The target was a phospholipid/glycerol acyltransferase domain-containing protein from Betaproteobacteria. Its site comprised a helical surface rich in aromatic and aliphatic side chains, bordered by loops that included polar and charged residues.

Target sequence: MACNSGVTLVTVPSSDKFPVQFQGSAFAQKVLRLFGWQYAFLGLPEQQGVIIGYPHTSNWDFIVMVLVKWATGLQIQFLAKDSLFHYPLFSPWLRKLGGIPIDRSSKNGVVGDMLALFAKAKNEGTYLWLALSPEGTRKFTQGWRSGFYQLAWQANVPLCAVRIDYGKKTVDFSRCLRLTGNEDADYLELAKAFEGARGFHPQQAAPIQPIKSSSSVGSTQAP

The binder was a 63-residue minibinder that laid two helices against this site.

Starting sequence: GFDPNLSPEAKARAASIAIQFIRFAIMQYIAIRDDEGEPPEQDERDFRDMMRLFFSQLREVLQ

Backbone model:
């Protein structure tokens, strides 16, 4: 059954590397195949972590990722624009999918609030995987915002690189890494993980490098 | 498209997914407009393409 999940099997890592496993919807797998999409997902390495999806250049990315979420059974939480939660017919559905409204007025900031969630989950031994877009926007920017890096590094959790490729129509979760704190070396590994992935609007994908800004201290983290 | 020999249950599931994505596309478009006023041209094209696709798939499975 798992062998027929609609993806080309690659070398299967040992179960020791991906002990957190899920059971997805066979129907969602069929829907993905009908639209020509494939995915590679072998589970998760730990109970808590950060997922980053790249490139993120289109509203289509959400549609693809929700289908993949259903197909894999992957449970994630993600930050979404507060305005999406103002609509009573839409808000419960978004929350059920794992959406969390961004609280830009929090005393601890968005990153601080998410670090507290990770600390709680680790203390209780409970599951928490948070999905972020390192670009922060679908429009072109000169690099990646630091929120995902700060979260994964400070919470000391793995970072799963999710490669979203519209050229091949694949969503690939195959690379998980632990940040070393050496930002230059970490970004080299991230660049390798995402090499060649083509967004829906490829000219709008940010280069894989940190955004350097004198005002980044004290700035709220975008979406 | 969807396999025309789908069971009635599979057709109902496909229609449900299409309807959920139509709902999402509409709400996302409205929320962007409320936040930013005029949606960017890219968001307008994405919205139009999503509506075209999802309604087309809905019609296909309801036949």
């Amino acid at each position: 059954m798992a062998c027929n999940s609609g993806v080309t099997l690659v070398t299967v890592p040992s179960s020791d590397k991906f002990p957190v496993q899920f059971q997805g919807s066979a129907f969602a797998q069929k829907v993905l195949r009908l639209f020509g999409w494939q995915y590679a997902f072998l589970g998760l390495p730990e109970q808590q972590g950060v997922i980053i999806g790249y490139p993120h250049t289109s509203n289509w990315d959400f549609i693809v990722m929700v289908l993949v979420k259903w197909a894999t059974g992957l449970q994630i939480q993600f930050l979404a624009k507060d305005s999406l939660f103002h609509y009573p017919l839409f808000s419960p559905w978004l929350r059920k999918l794992g959406g969390i409204p961004i609280d830009r007025s929090s005393k601890n900031g968005v990153v601080g609030d998410m670090l507290a969630l990770f600390a709680k989950a680790k203390n209780e031994g409970t599951y928490l995987w948070l999905a972020l877009s390192p670009e922060g926007t679908r429009k072109f920017t000169q690099g990646w915002r630091s929120g995902f890096y700060q979260l994964a590094w400070q919470a000391n959790v793995p970072l799963c690189a999710v490669r979203i490729d519209y050229g091949k129509k694949t969503v690939d979760f195959s690379r998980c890494l632990r940040l070393t704190g050496n930002e230059d070396a970490d970004y080299l590994e991230l660049a390798k993980a995402f090499e060649g992935a083509r967004g829906f609007h490829p000219q709008q994908a940010a280069p894989i490098q940190p955004i350097k800004s004198s005002s980044s201290v004290g700035s709220t983290q975008a979406p | 498209g969807f396999d025309p020999n789908l069971s009635p249950e599979a057709k109902a599931r496909a229609a449900s997914i299409a309807i959920q994505f139509i709902r999402f596309a509409i709400m996302q478009y409205i929320a962007i407009r409320d936040d930013e006023g005029e949606p960017p041209e890219q968001d307008e094209r994405d919205f139009r393409d999503m509506m075209r696709l999802f309604f087309s798939q809905l019609r296909e499975v309801l036949q």

Every structure and outcome described here came from prediction, and none from measurement. Each step made one or more swaps in the running best, which at first was the starting design.

## Step 1: R23E

Predicted binding to the target was impaired under R23E. In the binder's first helix, R23 had rested against target F90. Glutamate is shorter and oppositely charged, and may have been a poorer partner for an aromatic ring. The variant could not be placed reliably on the target, so its own contacts were unknown.

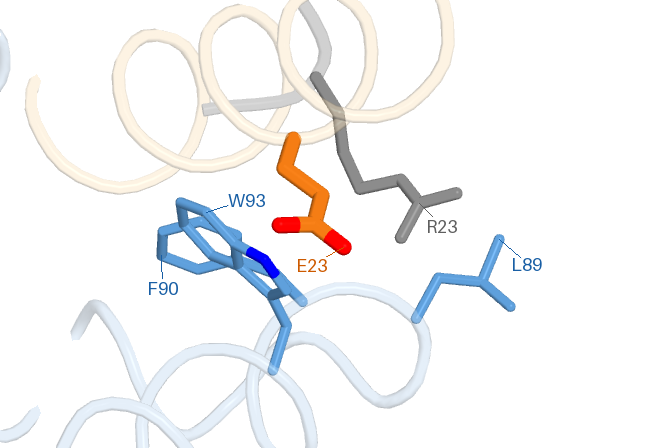
R23E overlaid on the earlier pose, with the old side chain in gray, the new one in orange and target L89, F90 and W93 in blue. Throughout, dashed lines are the polar contacts of just the one model drawn; some don't hold up in repeat predictions, and the text doesn't count them.

## Step 2: F21I

The binder bearing F21I underperformed the running best in the prediction. F21, in the first helix, had nestled among target I63, V66, L67 and W70, and the variant found no dependable pose. Isoleucine is also hydrophobic, which suggested that the ring's size or flat shape mattered.

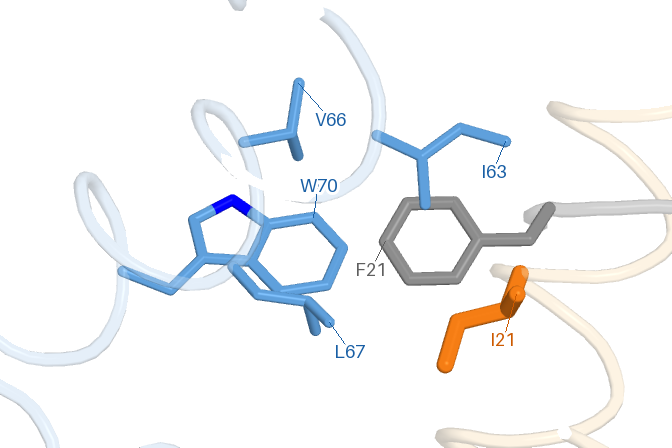
F21I among target I63, V66, L67 and W70.

## Step 3: F21D

For the F21D variant, the interface was predicted to bind worse. No clear binding arrangement emerged. Aspartate probably gave up the ring's packing while bringing a charge into a nonpolar patch, where shedding water is costly.

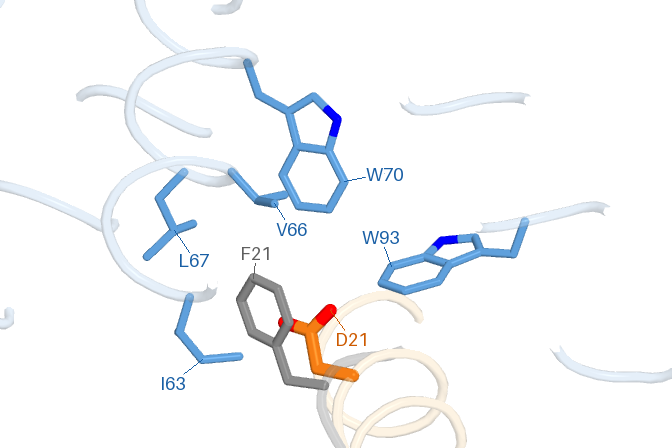
F21D overlaid on the earlier pose, near target I63, V66, L67, W70 and W93.

## Step 4: D35A

If tested, D35A was expected to come out behind the running best. D35, in the first helix, had only grazed target K81 and S83, and the variant's placement was uncertain. Losing a negative charge near the lysine may have mattered, but such light contacts did not fully explain the result.

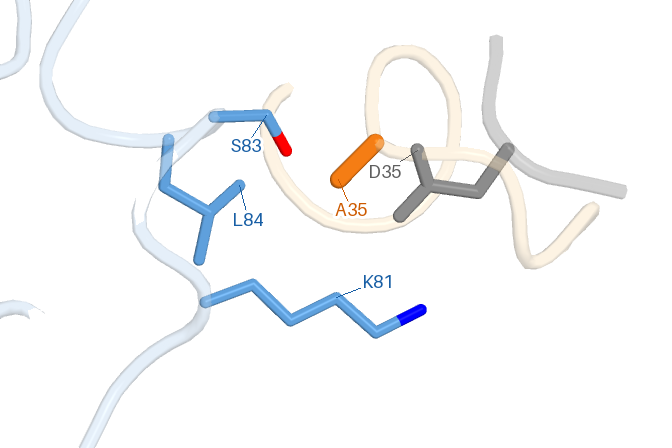
D35A beside target K81, S83 and L84.

## Step 5: R13T

According to the structural model, R13T decreased binding. R13 had lain against target F27 from early in the first helix. The variant gave no trustworthy pose, but short, polar threonine plausibly offered that ring less surface than arginine's long carbon chain.

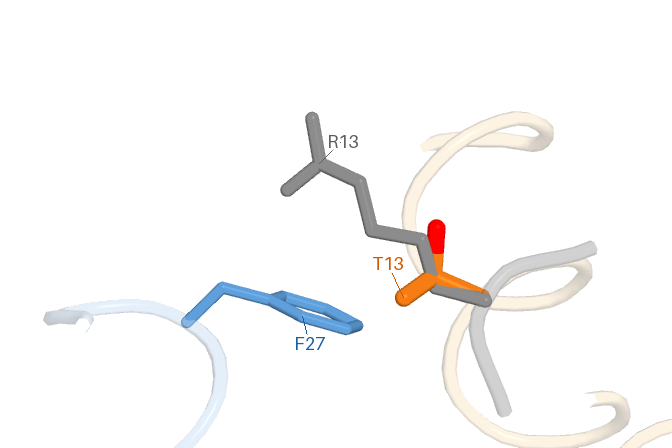
R13T next to target F27.

## Step 6: F21D, P40D and M50Q

Modelled binding was impaired under F21D, P40D and M50Q together. Binder P40, in a loop, had brushed target K139, while M50 in the second helix had pressed against target N59, W60 and I63. The new contacts were unresolved. F21D had already been unfavorable alone, so the other swaps could not be judged.

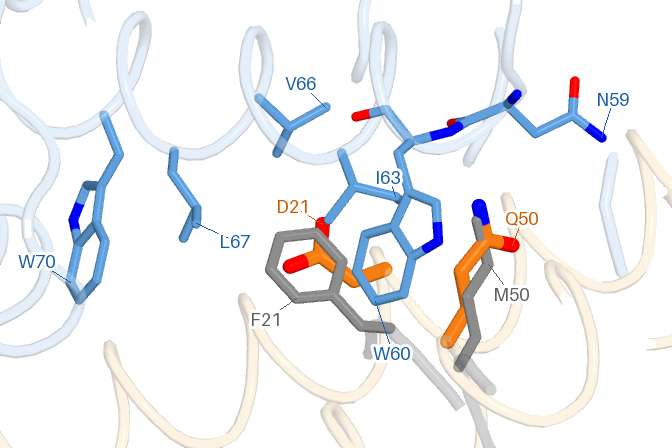
M50Q and F21D with target N59, W60, I63, V66, L67 and W70.

## Step 7: M50F

The binder bearing M50F was predicted to underperform the running best. Its placement was unreliable, even though the position stayed hydrophobic. Flexible methionine may have followed the contour of target N59, W60 and I63 in a way that a rigid ring could not.

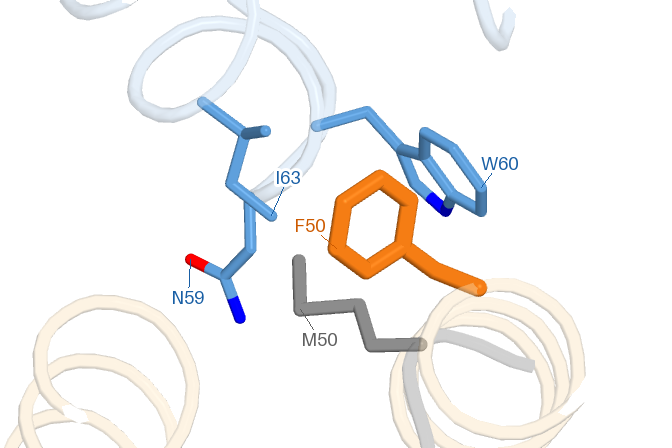
M50F facing target N59, W60 and I63.

## Step 8: Q42Y

For the Q42Y variant, the computed interface bound worse. Q42, in the second helix, had leaned on target H201 and hydrogen-bonded to target Q204. Tyrosine was perhaps too bulky to keep this arrangement, although there was no firm pose to confirm it.

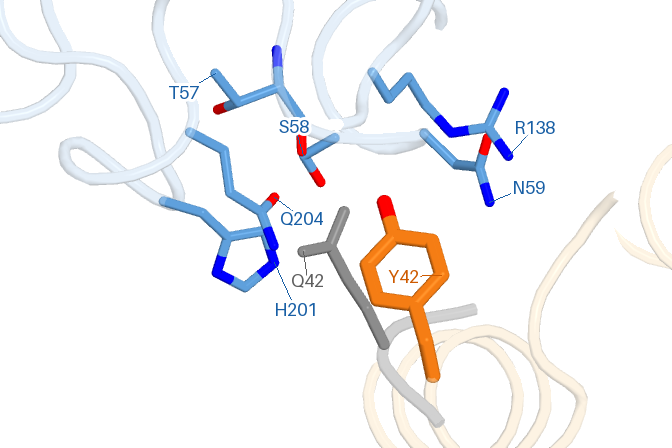
Q42Y overlaid on the earlier pose, near target residues including R138, H201 and Q204.

## Step 9: Q42H

Q42H was expected to fall behind the running best if tested. Its contacts also remained undetermined. Histidine can form hydrogen bonds and is smaller than tyrosine, so the two results pointed to the reach and flexibility of glutamine's amide. The starting design remained the running best.

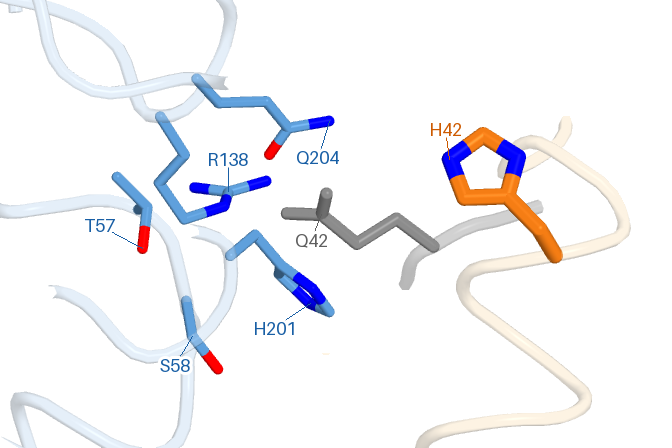
Q42H overlaid on the earlier pose, near target T57, S58, R138, H201 and Q204.

## Step 10: D46E

According to the structural model, D46E greatly increased binding. In the second helix, D46 had hydrogen-bonded to target S58 and packed against W60. Glutamate kept those contacts, packed against S58 too, and added hydrogen bonds to target H201 and N59, including the latter's backbone. Elsewhere, binder Q42 gained a hydrogen bond to target H201, and binder I30 met target F90.

One extra methylene apparently carried the same charge within reach of more partners. D46E was carried forward.

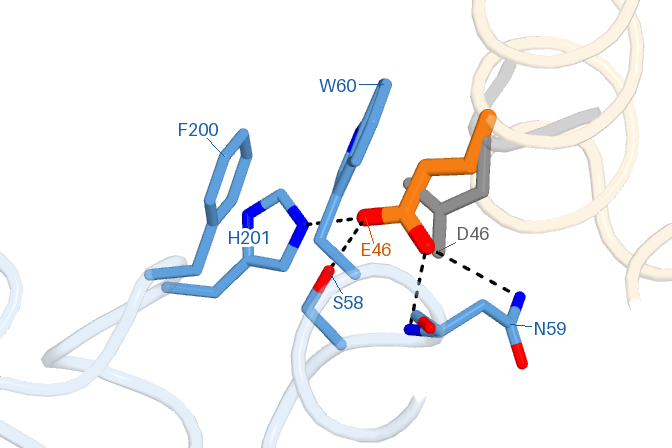
D46E among target S58, N59, W60, F200 and H201.

## Step 11: D34S, E46K and D49E

Predicted binding was severely impaired under D34S, E46K and D49E. Binder D34 had only skimmed target K81, S83 and Y87, as binder D49 had target W60. The charge reversal at 46 was the likeliest cause, since lysine cannot accept hydrogen bonds as glutamate does. However, no swap was isolated and no convincing pose emerged.

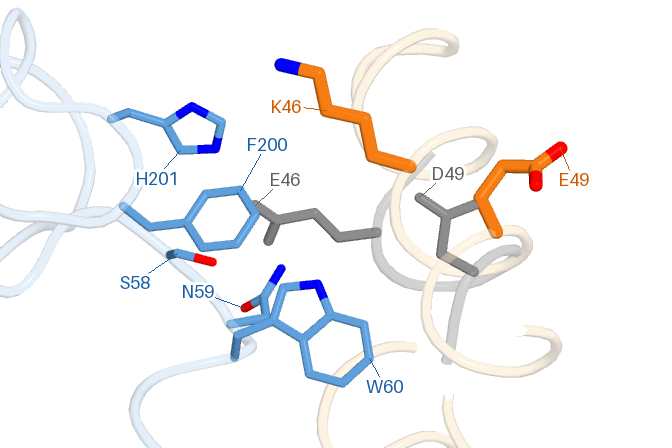
E46K and D49E overlaid on the earlier pose, with target S58, N59, W60, F200 and H201.

## Step 12: F24I

The binder bearing F24I outperformed the running best in the prediction. At this first-helix position, isoleucine retained phenylalanine's contacts with target F62, I63 and W93 and added V66. Binder M27 now reached target F62, binder Q28 hydrogen-bonded to the backbone of target N59, and binder I32 touched target R138. Meanwhile, binder F21 and R23 lost contact with target V66 and F90, respectively.

The smaller side chain may have let the helix settle more snugly. The same exchange had been unfavorable at 21, so its value depended on the surroundings. F24I joined D46E in the running best.

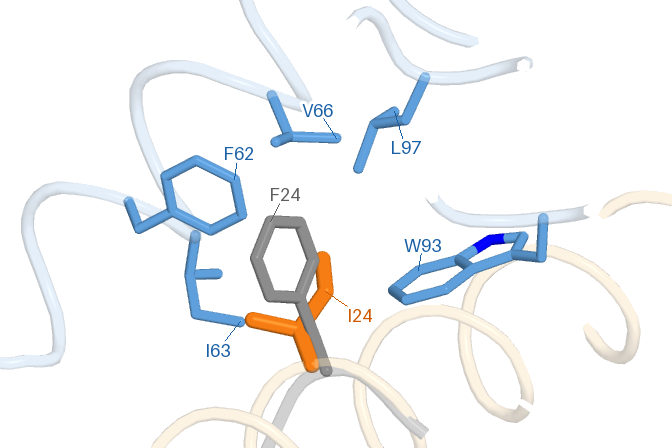
F24I among target F62, I63, V66, W93 and L97.

## Step 13: F21I, I30Y and E46Y

For the variant with F21I, I30Y and E46Y, the interface was predicted to bind far worse. Binder I30, in the first helix, had sat against target Y87 and F90, and the variant could not be positioned with confidence. F21I had been unfavorable alone, and E46Y removed a well-connected carboxylate. Either could have contributed, leaving the effect of I30Y unknown.

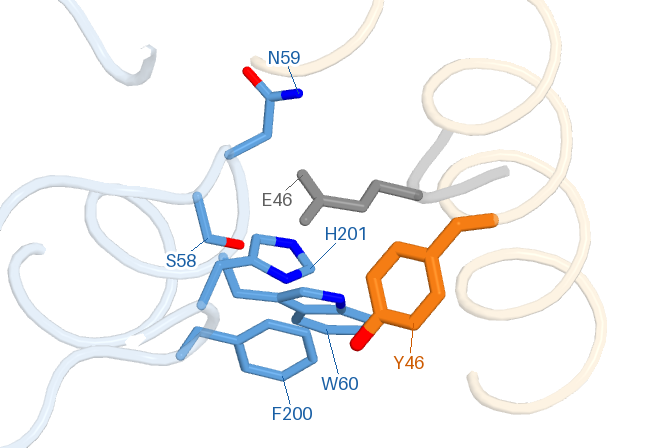
E46Y overlaid on the earlier pose, with target S58, N59, W60, F200 and H201.

## Step 14: D43L

If tested, D43L was expected to come out far behind the running best. D43, in the second helix, had formed a salt bridge with target R138 and a hydrogen bond with target N59. Leucine can make neither, which probably explained the decline, though the variant's pose was indeterminate.

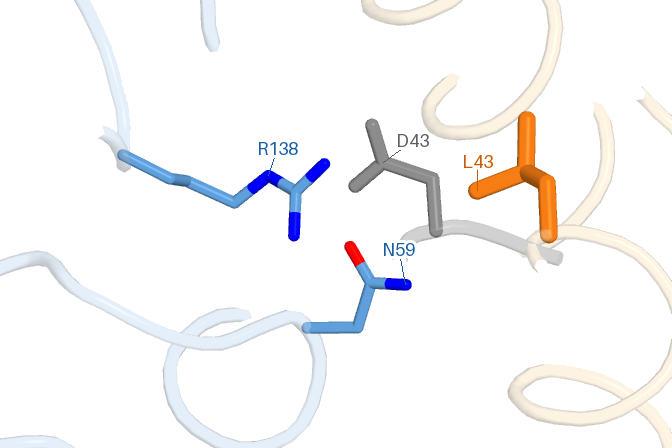
D43L beside target N59 and R138.

## Step 15: A14I, I17L and D43Q

In the structural model, A14I, I17L and D43Q together decreased binding. In the first helix, I14 kept alanine's contact with target F27, while L17 retained target F27 and W70 and added V31. Binder R23 and I30 also gained packing against target F90 and L84, respectively.

Binder Q43, however, hardly reached target N59 and R138, and binder E46 lost a hydrogen bond to N59. The polar losses seemed to outweigh the added packing, although the swaps were not separated. None was kept.

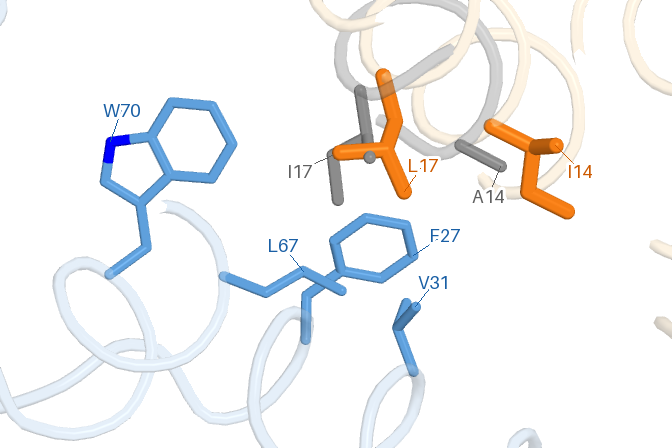
I17L and A14I with target F27, V31, L67 and W70.

## Step 16: R13I

Predicted binding was preserved under R13I. Isoleucine lay against target F27 as arginine had. Alongside the threonine result in an earlier background, this suggested that nonpolar surface mattered more here than charge. The running best kept R13.

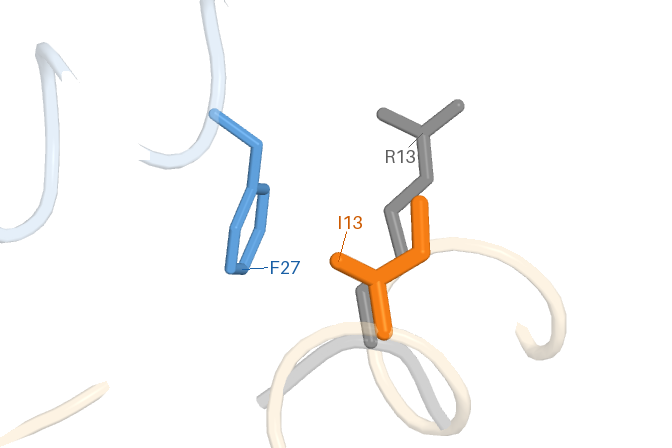
R13I next to target F27.

## Step 17: A14Y, A18F and D34E

The binder bearing A14Y, A18F and D34E was predicted to outperform the running best. All three lay in the first helix. Y14 extended alanine's contact with target F27 to K30 and V31. F18 reached target V31 and F35, where alanine had had no consistent partner. Binder D34 had made only glancing contacts, whereas E34 packed and formed a salt bridge with target K81 and hydrogen-bonded to S83 and Y87.

Binder A10 and I17 gained contact with target F27 and A28, respectively, and the backbone of binder A31 hydrogen-bonded to target K81. Binder I26, I32 and D35 lost their respective packing against target F90, R138 and K81. Both broader aromatic coverage and a longer acid plausibly helped, but no single swap could be credited. All three were carried forward.

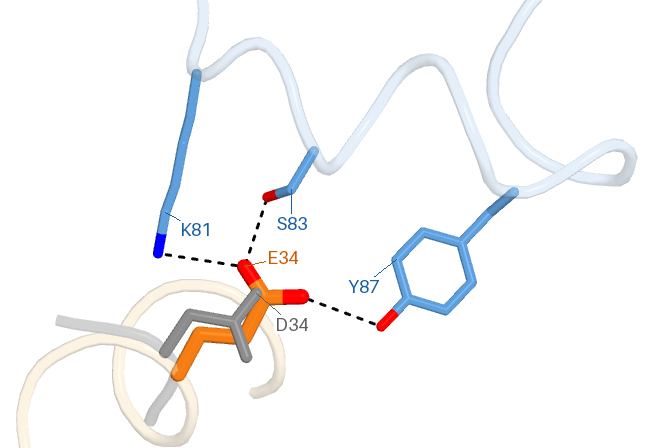
D34E beside target K81, S83 and Y87.

## Step 18: F54N

For the F54N variant, the modelled interface bound far worse. F54, in the second helix, had covered target W60 and I63. Small, polar asparagine probably could not replace that hydrophobic contact, and no reliable pose was found. F54 stayed.

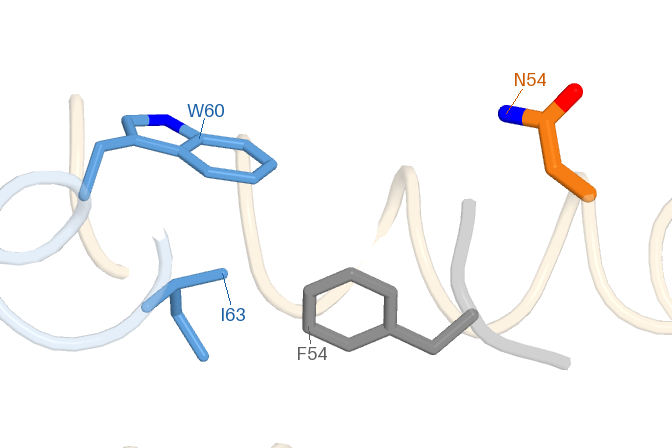
F54N overlaid on the earlier pose, near target W60 and I63.

## The resulting design and the target's preferences

The best design overall carried A14Y, A18F, F24I, D34E and D46E, and was predicted to bind far better than the start, with a confidently modelled interface.

Final sequence: GFDPNLSPEAKARYASIFIQFIRIAIMQYIAIREDEGEPPEQDEREFRDMMRLFFSQLREVLQ

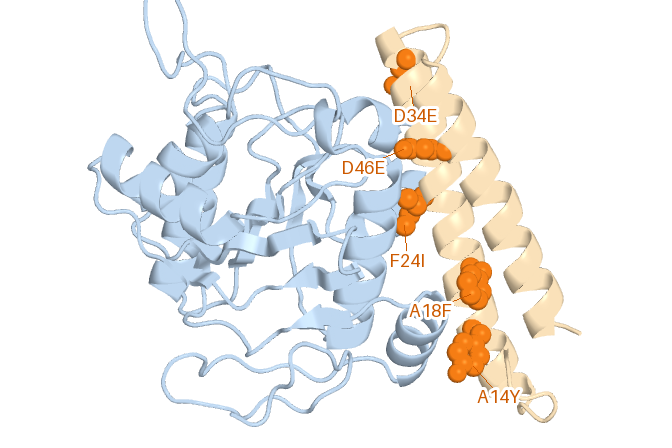
The whole final complex, with the target in pale blue, the binder in pale orange and side chains that differ from the start as orange spheres.

The predictions favored a hydrophobic binder face shaped to the target's helices: phenylalanine at 21 and 54, isoleucine at 24 and flexible methionine at 50. Near target F27, V31 and F35, they accepted arginine or isoleucine at binder position 13, and favored aromatics at 14 and 18 as a set with E34.

Along the target's loops, they favored acids long enough to reach their partners. Binder E46 engaged target S58, N59 and H201, binder D43 paired with target R138, and binder E34 and D35 both formed salt bridges with target K81 in the final complex. They disfavored removing the binder's acids at 35 or 43 and, in combined swaps, at 46. Other choices to avoid, by these predictions, were rings at 42 or 50, threonine at 13, glutamate at 23, and smaller or polar side chains at 21 and 54.